# A nanobody against the GfsA carrier domain

The starting design was a 120-residue nanobody modelled against the helices and neighbouring loops of the carrier domain of GfsA, a polyketide synthase from Streptomyces halstedii. All structures and outcomes here were computed, so experiments might show different effects on binding.

Target sequence: PDPVETVRQLTAHVLGLTAAADVEMTRSFKDLGFDSLMSVELRDRLCAATGLSLATTLLYDHPSPAETAEFVRARL

Starting nanobody: QVQLQESGGGLVQPGGSLRLSCAASGFTSDNYIHSWVRQAPGEGREWVSSILDFLGAQYYADSVKGRFTIARDNVKNTLYLLMDSLKSDDTAVYYCARYDYGGFGGVDSWGQGTQVTVSS

In silico complex, binder last:
């Protein structure tokens, strides 16, 4: 499976969006409306989905869904 | 409140196959990440595989890719792990777990697990 789509879907869920296609993948998580709780939530769900040990600073270090998705892909 | 019950383990020779089941009660949902995790004697827990309800995407640990298949039956509310080409290194207690997409749920519970023993 393509982790880009996993990140898109999980980002949409955390934002409360009904359509994952509405996630602007190149915008920063901050600009998309993420707070610190949402950032931990997305990171936790990515860990559960992929089995990766992802740092708690994941979304800070990779501040857009596209950047986070590329980081995850490289580690799969 | 969700309760998880694993079954289907047993003693098998190397190269053999098993199908594990995880029955869940207390919910109907298509919003979870479902996982199998295993623990060998004297070791920590090791993630094996996950399946995402909404997307159907499946992920596998490198150690089991190509040999194990995760599957879900939404009608029976049952998670499966089909294990082929079993090796002695697969000997462990296998647990299922679920992570709630729509809230702060995390792992709802771990069952008692089901023992898989692969011996020559």
């Amino acid at each position: 499976p393509d982790p880009v789509e996993t990140v898109r879907q999980l980002t949409a869920h955390v934002l409360g969006l009904t359509a994952a296609a509405d996630v602007e993948m190149t915008r920063s998580f901050k600009d998309l409306g993420f707070d610190s709780l949402m950032s931990v939530e997305l990171r936790d769900r990515l860990c559960a989905a992929t089995g990766l040990s992802l740092a708690t600073t994941l979304l800070y270090d990779h501040p857009s869904p596209a950047e986070t998705a590329e980081f995850v892909r490289a580690r799969l | 409140q969700v309760q998880l019950q694993e079954s289907g383990g047993g003693l098998v020779q190397p190269g053999g196959s098993l199908r594990l089941s995880c029955a869940a009660s207390g919910f109907t949902s298509d919003n979870y990440i479902h996982s199998w995790v295993r623990q060998a004697p004297g070791e920590g827990r090791e993630w094996v595989s996950s399946i995402l309800d909404f997307l159907g995407a499946q992920y596998y640990a490198d150690s089991v890719k190509g040999r194990f298949t995760i599957a879900r039956d939404n009608v029976k509310n049952t998670l499966y792990l089909l294990m082929d080409s079993l090796k002695s290194d697969d000997t462990a207690v296998y647990y299922c777990a679920r992570y709630d997409y729509g809230g702060f749920g995390g792992v709802d519970s771990w069952g008692q697990g089901t023992q898989v023993t692969v011996s020559s």

Numbering runs sequentially along each chain, without an antibody scheme. The binder's Ile33, Trp47, Ser50, Leu52 and Tyr99 gathered around the target stretch from Arg45 to Gly51, where a helix runs into a loop. In CDR2, Phe54 and Leu55 lay against target Gln9, while Tyr59 reached toward both ends of the target chain. From CDR3, Tyr101 met target Leu10, His13 and Arg45. Each step was compared with the baseline, the best design up to that point.

## Around target Ala48 and Ala49

Step 1 made the CDR1 mutation Ile33Leu, which ranked far worse. Ile33 had rested on target Arg45, Ala48 and Ala49, and with leucine the binder could not be placed reliably. The two side chains are alike in size and hydrophobicity, so the position of the branch probably mattered.

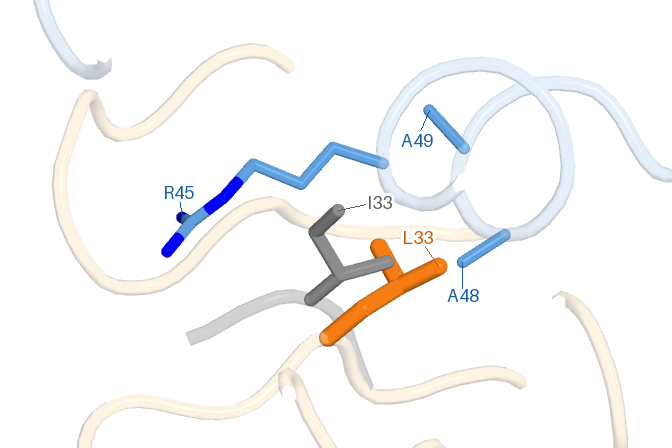
Ile33Leu beside target Arg45, Ala48 and Ala49, with the old side chain in gray, the new one in orange and target residues in blue. In every panel, a dashed line is a polar contact in that particular model; the discussion ignores those that don't recur across predictions.

Ser50Trp, in step 2, ranked far below the baseline. This CDR2 serine had hydrogen-bonded to the backbone of target Ala48 and touched Ala49. The variant had no dependable pose, plausibly because an indole ring could neither fit the serine's space nor reproduce its bond.

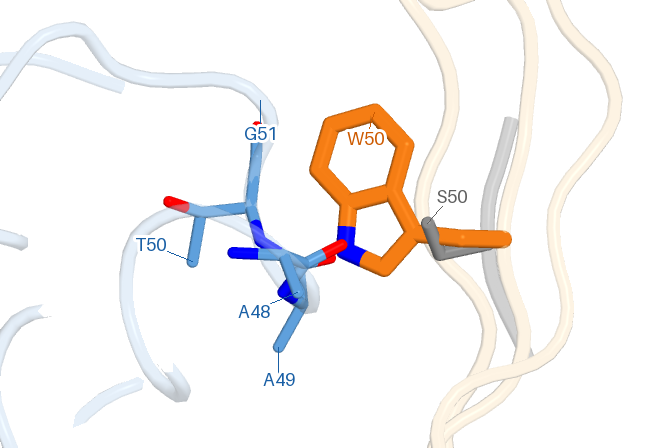
Ser50Trp laid onto the baseline pose, near target Ala48, Ala49, Thr50 and Gly51.

Step 3 paired Tyr99Pro with Gly102Tyr in CDR3 and ranked much worse. Tyr99 had leaned on target Ala48, whereas Gly102 had no steady partner, and the new complex was uncertain. Adding a proline and removing a glycine both restrict a backbone, so either could have distorted the loop.

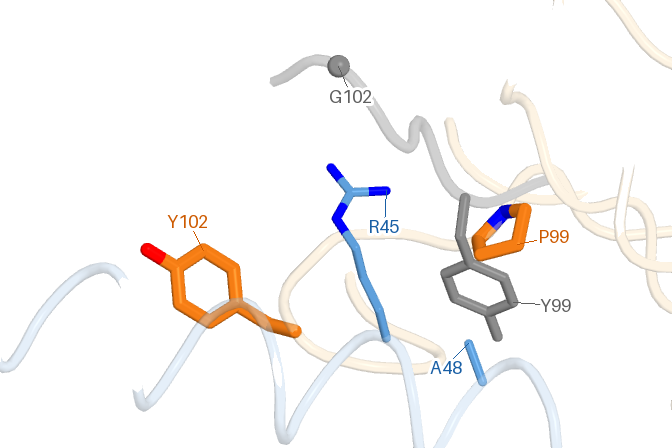
Tyr99Pro and Gly102Tyr overlaid on the baseline pose, with target Arg45 and Ala48.

With Phe54Leu, Tyr59Arg and Gly102Trp, step 4 ranked far worse. No convincing pose emerged. Phe54 had touched target Gln9, and Tyr59 had packed against target Pro1, Thr6, Ala49, Thr50 and Leu76 while hydrogen-bonding to Thr6. A flexible, charged arginine seemed ill suited to that largely nonpolar patch, though its effect was not isolated.

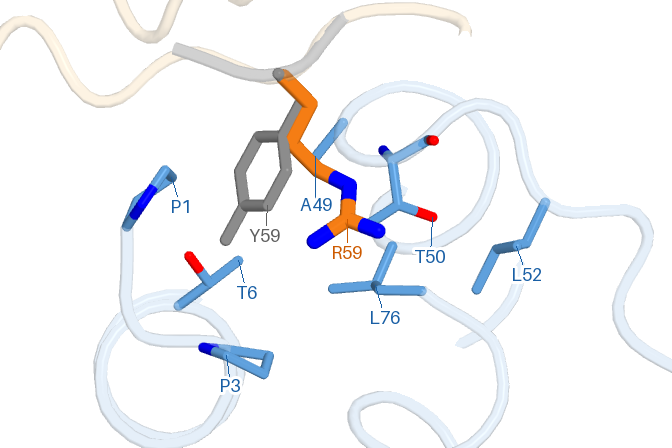
Tyr59Arg superimposed on the baseline pose, among target Pro1, Thr6, Ala49, Thr50 and Leu76.

Step 5 combined Ser50Arg and Leu52Ile, and the pair ranked much worse. Both original residues had contacted target Ala49, and the variant's placement was unreliable. As with tryptophan, a large residue replacing Ser50 was the likelier cause. The starting design remained the baseline.

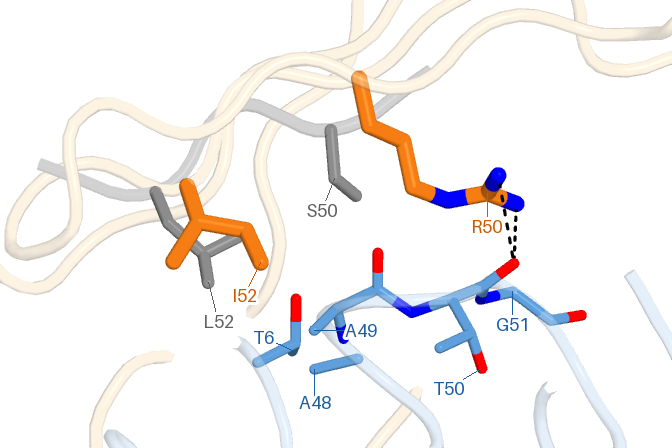
Ser50Arg and Leu52Ile with target Thr6, Ala48, Ala49, Thr50 and Gly51.

## The Gln9 helix and the Ala48 patch

In step 6, the CDR2 mutation Leu55Ile ranked far better and became the baseline. Isoleucine lay against target Glu5 and Gln9, just as leucine had, so these contacts did not explain the size of the gain.

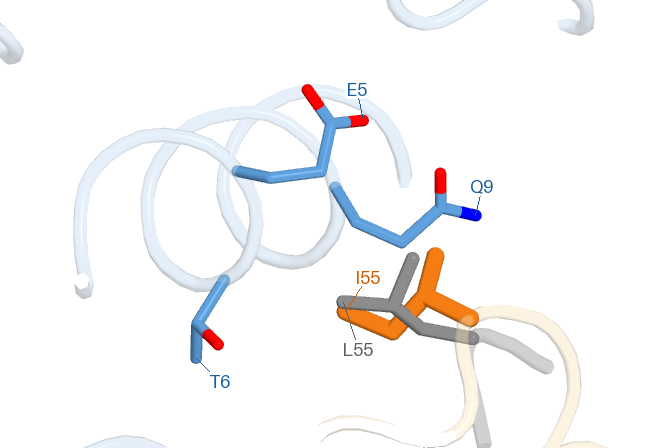
Leu55Ile next to target Glu5, Thr6 and Gln9.

Step 7 introduced Ser35Asn in CDR1 and ranked far worse than that baseline. Ser35 had only grazed target Ala48, yet the variant could not be positioned with confidence. The larger amide may have crowded neighbouring residues within the nanobody itself.

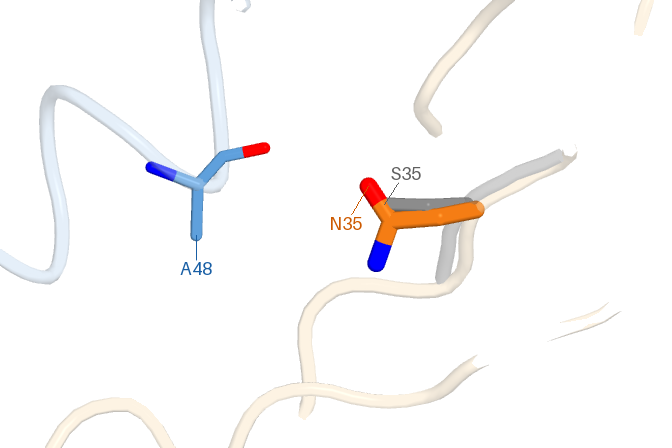
Ser35Asn laid onto the baseline pose, near target Ala48.

Ile55Asp followed in step 8 and ranked much worse. The packing against target Glu5 and Gln9 gave way to an uncertain pose. In this background, losing nonpolar surface while bringing a negative charge near Glu5 may have been too costly.

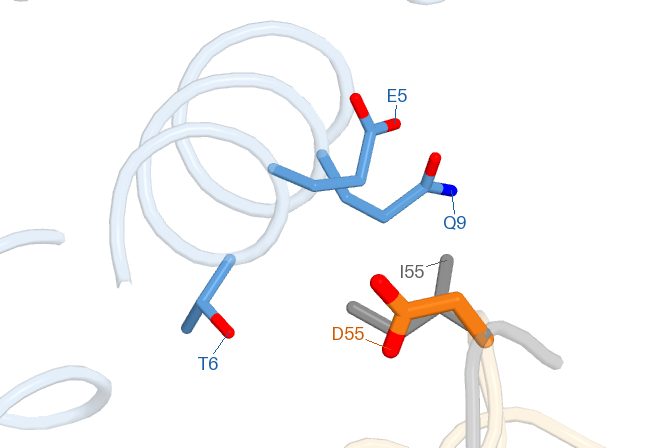
Ile55Asp overlaid on the baseline pose, with target Glu5, Thr6 and Gln9.

Step 9, Tyr99Phe in CDR3, ranked worse. The baseline tyrosine packed against target Arg45 and Ala48, and phenylalanine kept those contacts and added Asp44. Since only the hydroxyl was removed, a polar tip appeared useful beside this charged part of the target, although the contacts showed no lost bond.

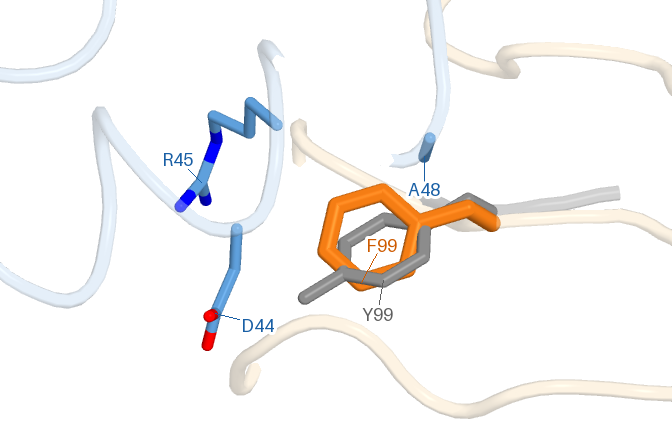
Tyr99Phe beside target Asp44, Arg45 and Ala48.

Together, Phe54Asp and Ala57Gly ranked far worse in step 10. Phe54 had rested on target Gln9 and Ala57 had brushed target Thr6, but the variant found no reliable orientation. Trading a ring for a charge, loosening CDR2 with glycine, or both could have been responsible.

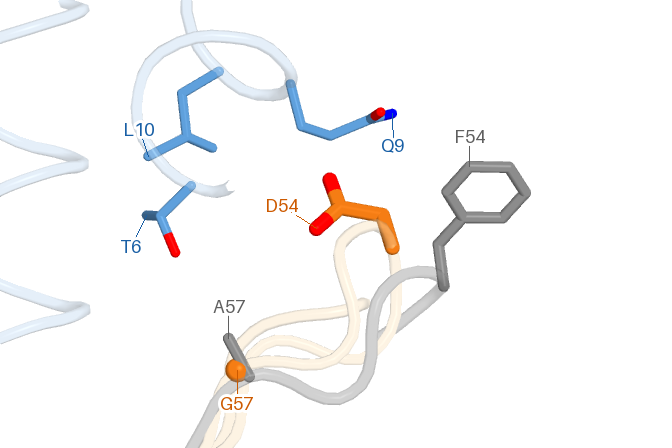
Phe54Asp and Ala57Gly superimposed on the baseline pose, near target Thr6, Gln9 and Leu10.

Step 11 joined Ser35Phe to Tyr59Gln and ranked far below the baseline. Its pose was unresolved. One mutation put a bulky ring where serine had skimmed target Ala48, and the other removed the ring spanning target Pro1, Thr6, Ala49, Thr50 and Leu76. Either might have been enough.

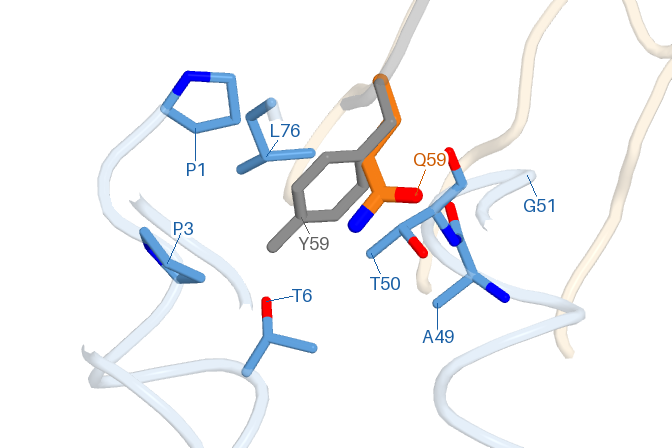
Tyr59Gln laid onto the baseline pose, among target Pro1, Thr6, Ala49, Thr50 and Leu76.

In step 12, Ile55Ala with Gly102Ser ranked worse. Alanine no longer held steady contact with target Glu5 and Gln9, and serine lacked the backbone hydrogen bond that Gly102 made to target His13 in this baseline. Both losses could have contributed.

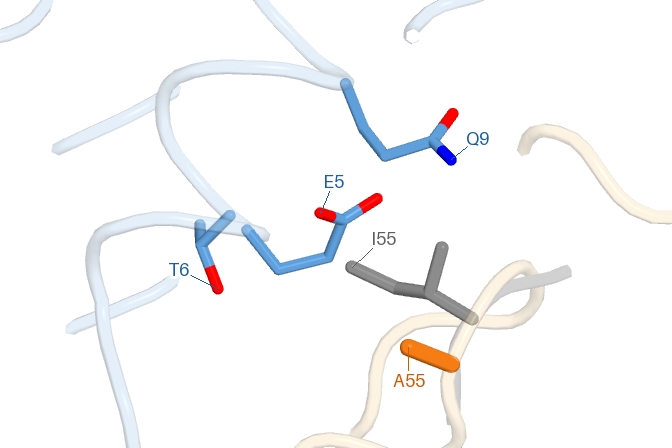
Ile55Ala facing target Glu5, Thr6 and Gln9.

## CDR3 near target His13 and Arg45, with CDR2 alongside

Gln58Thr and Asp100Gln left the ranking about the same in step 13 and were not carried forward. Binder residue 58 still only brushed target Pro1, and residue 100 kept its hydrogen bond to target Arg45. That bond used the binder's backbone, which may explain why the side chain could change.

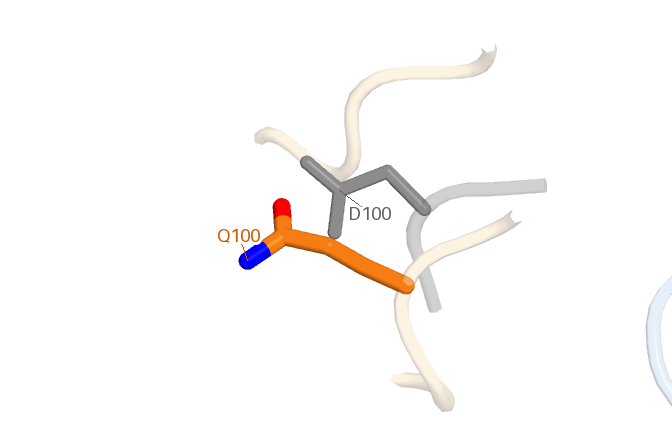
Asp100Gln, with no target residue near enough to be drawn.

Step 14 brought together Asn31His, Tyr59Gln and Tyr101Asp, and ranked much worse. No trustworthy pose remained. Asn31 had scarcely reached target His13, whereas Tyr59 had covered its broad patch and Tyr101 had packed on target Leu10 and His13. Loss of the aromatic rings was a likely explanation, but no single mutation could be blamed.

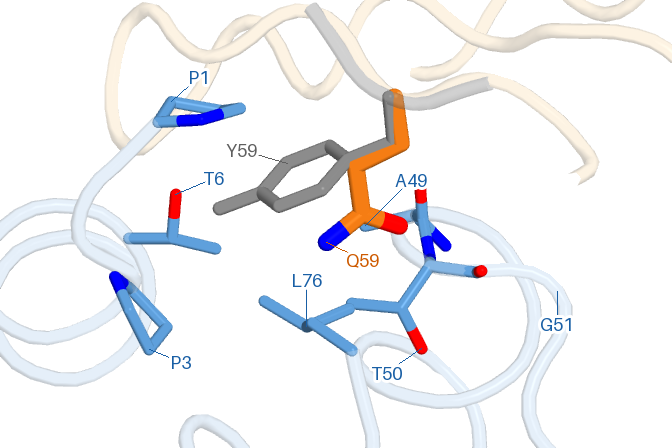
Tyr59Gln overlaid on the baseline pose, with target Pro1, Pro3, Thr6, Ala49, Thr50 and Leu76.

Ile55Tyr plus Tyr101Ser ranked worse in step 15. Tyr55 touched target Thr6 as well as Glu5 and Gln9, Ser101 made a backbone hydrogen bond to target Arg45, and Tyr99 gained contact with target Asp44. However, residue 101 no longer packed against target Leu10 and His13. That loss, or a poorer fit at binder position 55, may have outweighed the additions.

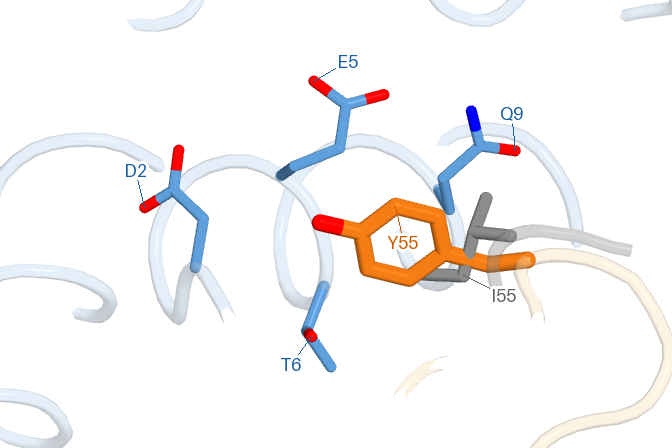
Ile55Tyr beside target Asp2, Glu5, Thr6 and Gln9.

Step 16 changed CDR3 through Tyr101Leu, Gly102His and Gly103Ala; it ranked better, and all three joined Ile55 in the baseline. Leu101 kept the packing on target Leu10 and His13 and added both packing and a backbone hydrogen bond to Arg45. His102 had no steady contact, giving up the glycine's bond to target His13, and Ala103 grazed target Glu41 and Arg45 where glycine had grazed His13 and Arg45.

Elsewhere, binder Asp100 lost its backbone bond to target Arg45, but Phe54 reached target His13, Tyr99 hydrogen-bonded to target Glu41, and Phe104 met target Leu37. The loop seemed to have settled differently as a whole, so the credit belonged to the set of mutations.

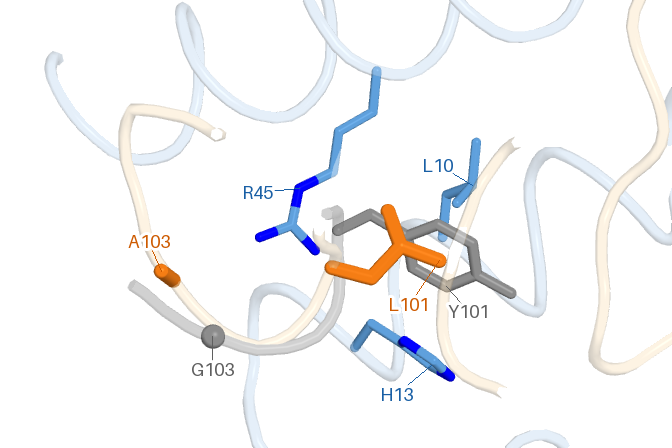
Tyr101Leu and Gly103Ala with target Leu10, His13 and Arg45.

Leu101Glu, in step 17, ranked worse. Glutamate formed a salt bridge with target Arg45 but gave up leucine's packing and backbone bond. Binder Tyr32 took up contact with target Leu10 and His13 and hydrogen-bonded to Arg45, while Phe104 lost target Met38 and Glu41, and Gly105 lost its backbone bond to that glutamate. The charge pair apparently did not repay the disturbance along the loop.

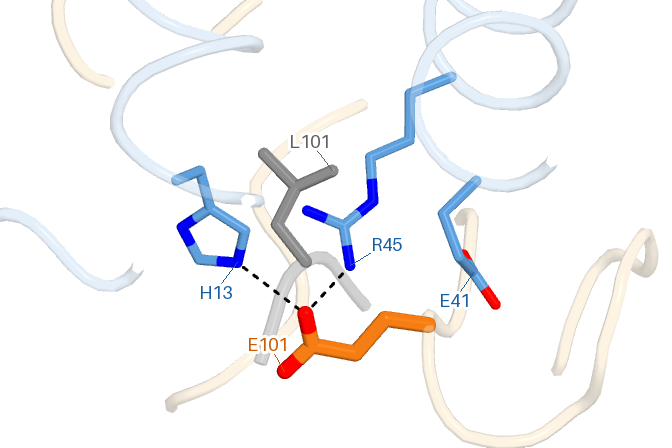
Leu101Glu near target His13, Glu41 and Arg45, with the baseline binder laid onto the new pose.

Step 18 combined Leu52Ile and Ile55Asp, which ranked better and were both kept. Ile52 rested on target Ala49 as leucine had, Asp55 traded the packing on target Glu5 and Gln9 for a glancing touch of Gln9, and Tyr99 gained target Asp44. These contacts did not readily explain the improvement. Ile55Asp alone had ranked far worse in step 8, so the altered CDR3, the neighbouring Ile52, or both may have made packing at position 55 dispensable.

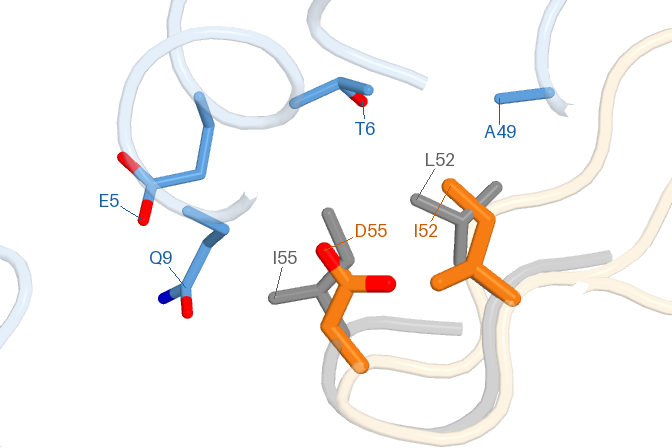
Leu52Ile and Ile55Asp beside target Glu5, Thr6, Gln9 and Ala49.

## The whole interface

The design from step 18 was the best overall. It ranked far better than the start and had a confidently predicted interface. Its net mutations were Leu52Ile, Leu55Asp, Tyr101Leu, Gly102His and Gly103Ala.

Final nanobody: QVQLQESGGGLVQPGGSLRLSCAASGFTSDNYIHSWVRQAPGEGREWVSSIIDFDGAQYYADSVKGRFTIARDNVKNTLYLLMDSLKSDDTAVYYCARYDLHAFGGVDSWGQGTQVTVSS

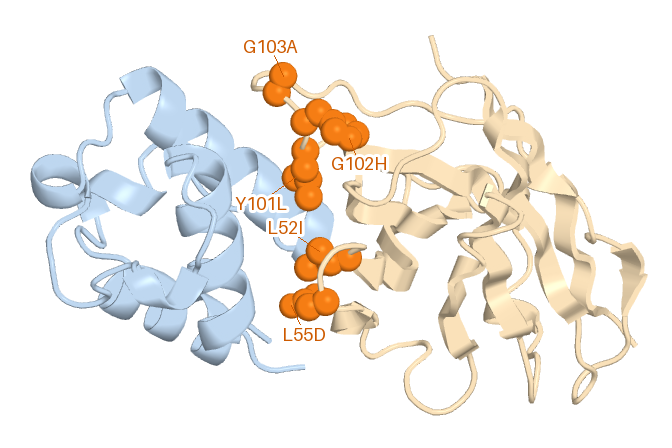
The whole final complex, with the target in pale blue, the binder in pale orange and side chains that differ from the start as orange spheres.

The predictions favored a close fit around target Ala48 to Gly51, supplied by the binder's β-branched Ile33, aromatic Trp47, small hydrogen-bonding Ser50 and an aliphatic residue at 52. They also favored aromatic rings in CDR2, with Phe54 over target Gln9, Leu10 and His13, and Tyr59 across the patch around target Thr6, although those two were only ever changed alongside other residues. In CDR3, the preferred arrangement had Tyr99 with its hydroxyl, hydrogen-bonded to target Glu41, and nonpolar Leu101 against target Leu10 and Arg45. Binder Phe104 covered target Val14, Leu37, Met38 and Glu41, and the backbone of Gly105 bonded to that glutamate, though neither was varied.

The rankings argued against leucine at binder position 33, larger residues at 35 or 50, loss of the tyrosine at 59 or 99, and acidic or small polar residues at 101. Position 55 depended on its surroundings: the predictions favored isoleucine with the original CDR3 and Leu52, and accepted aspartate in the design where both had changed.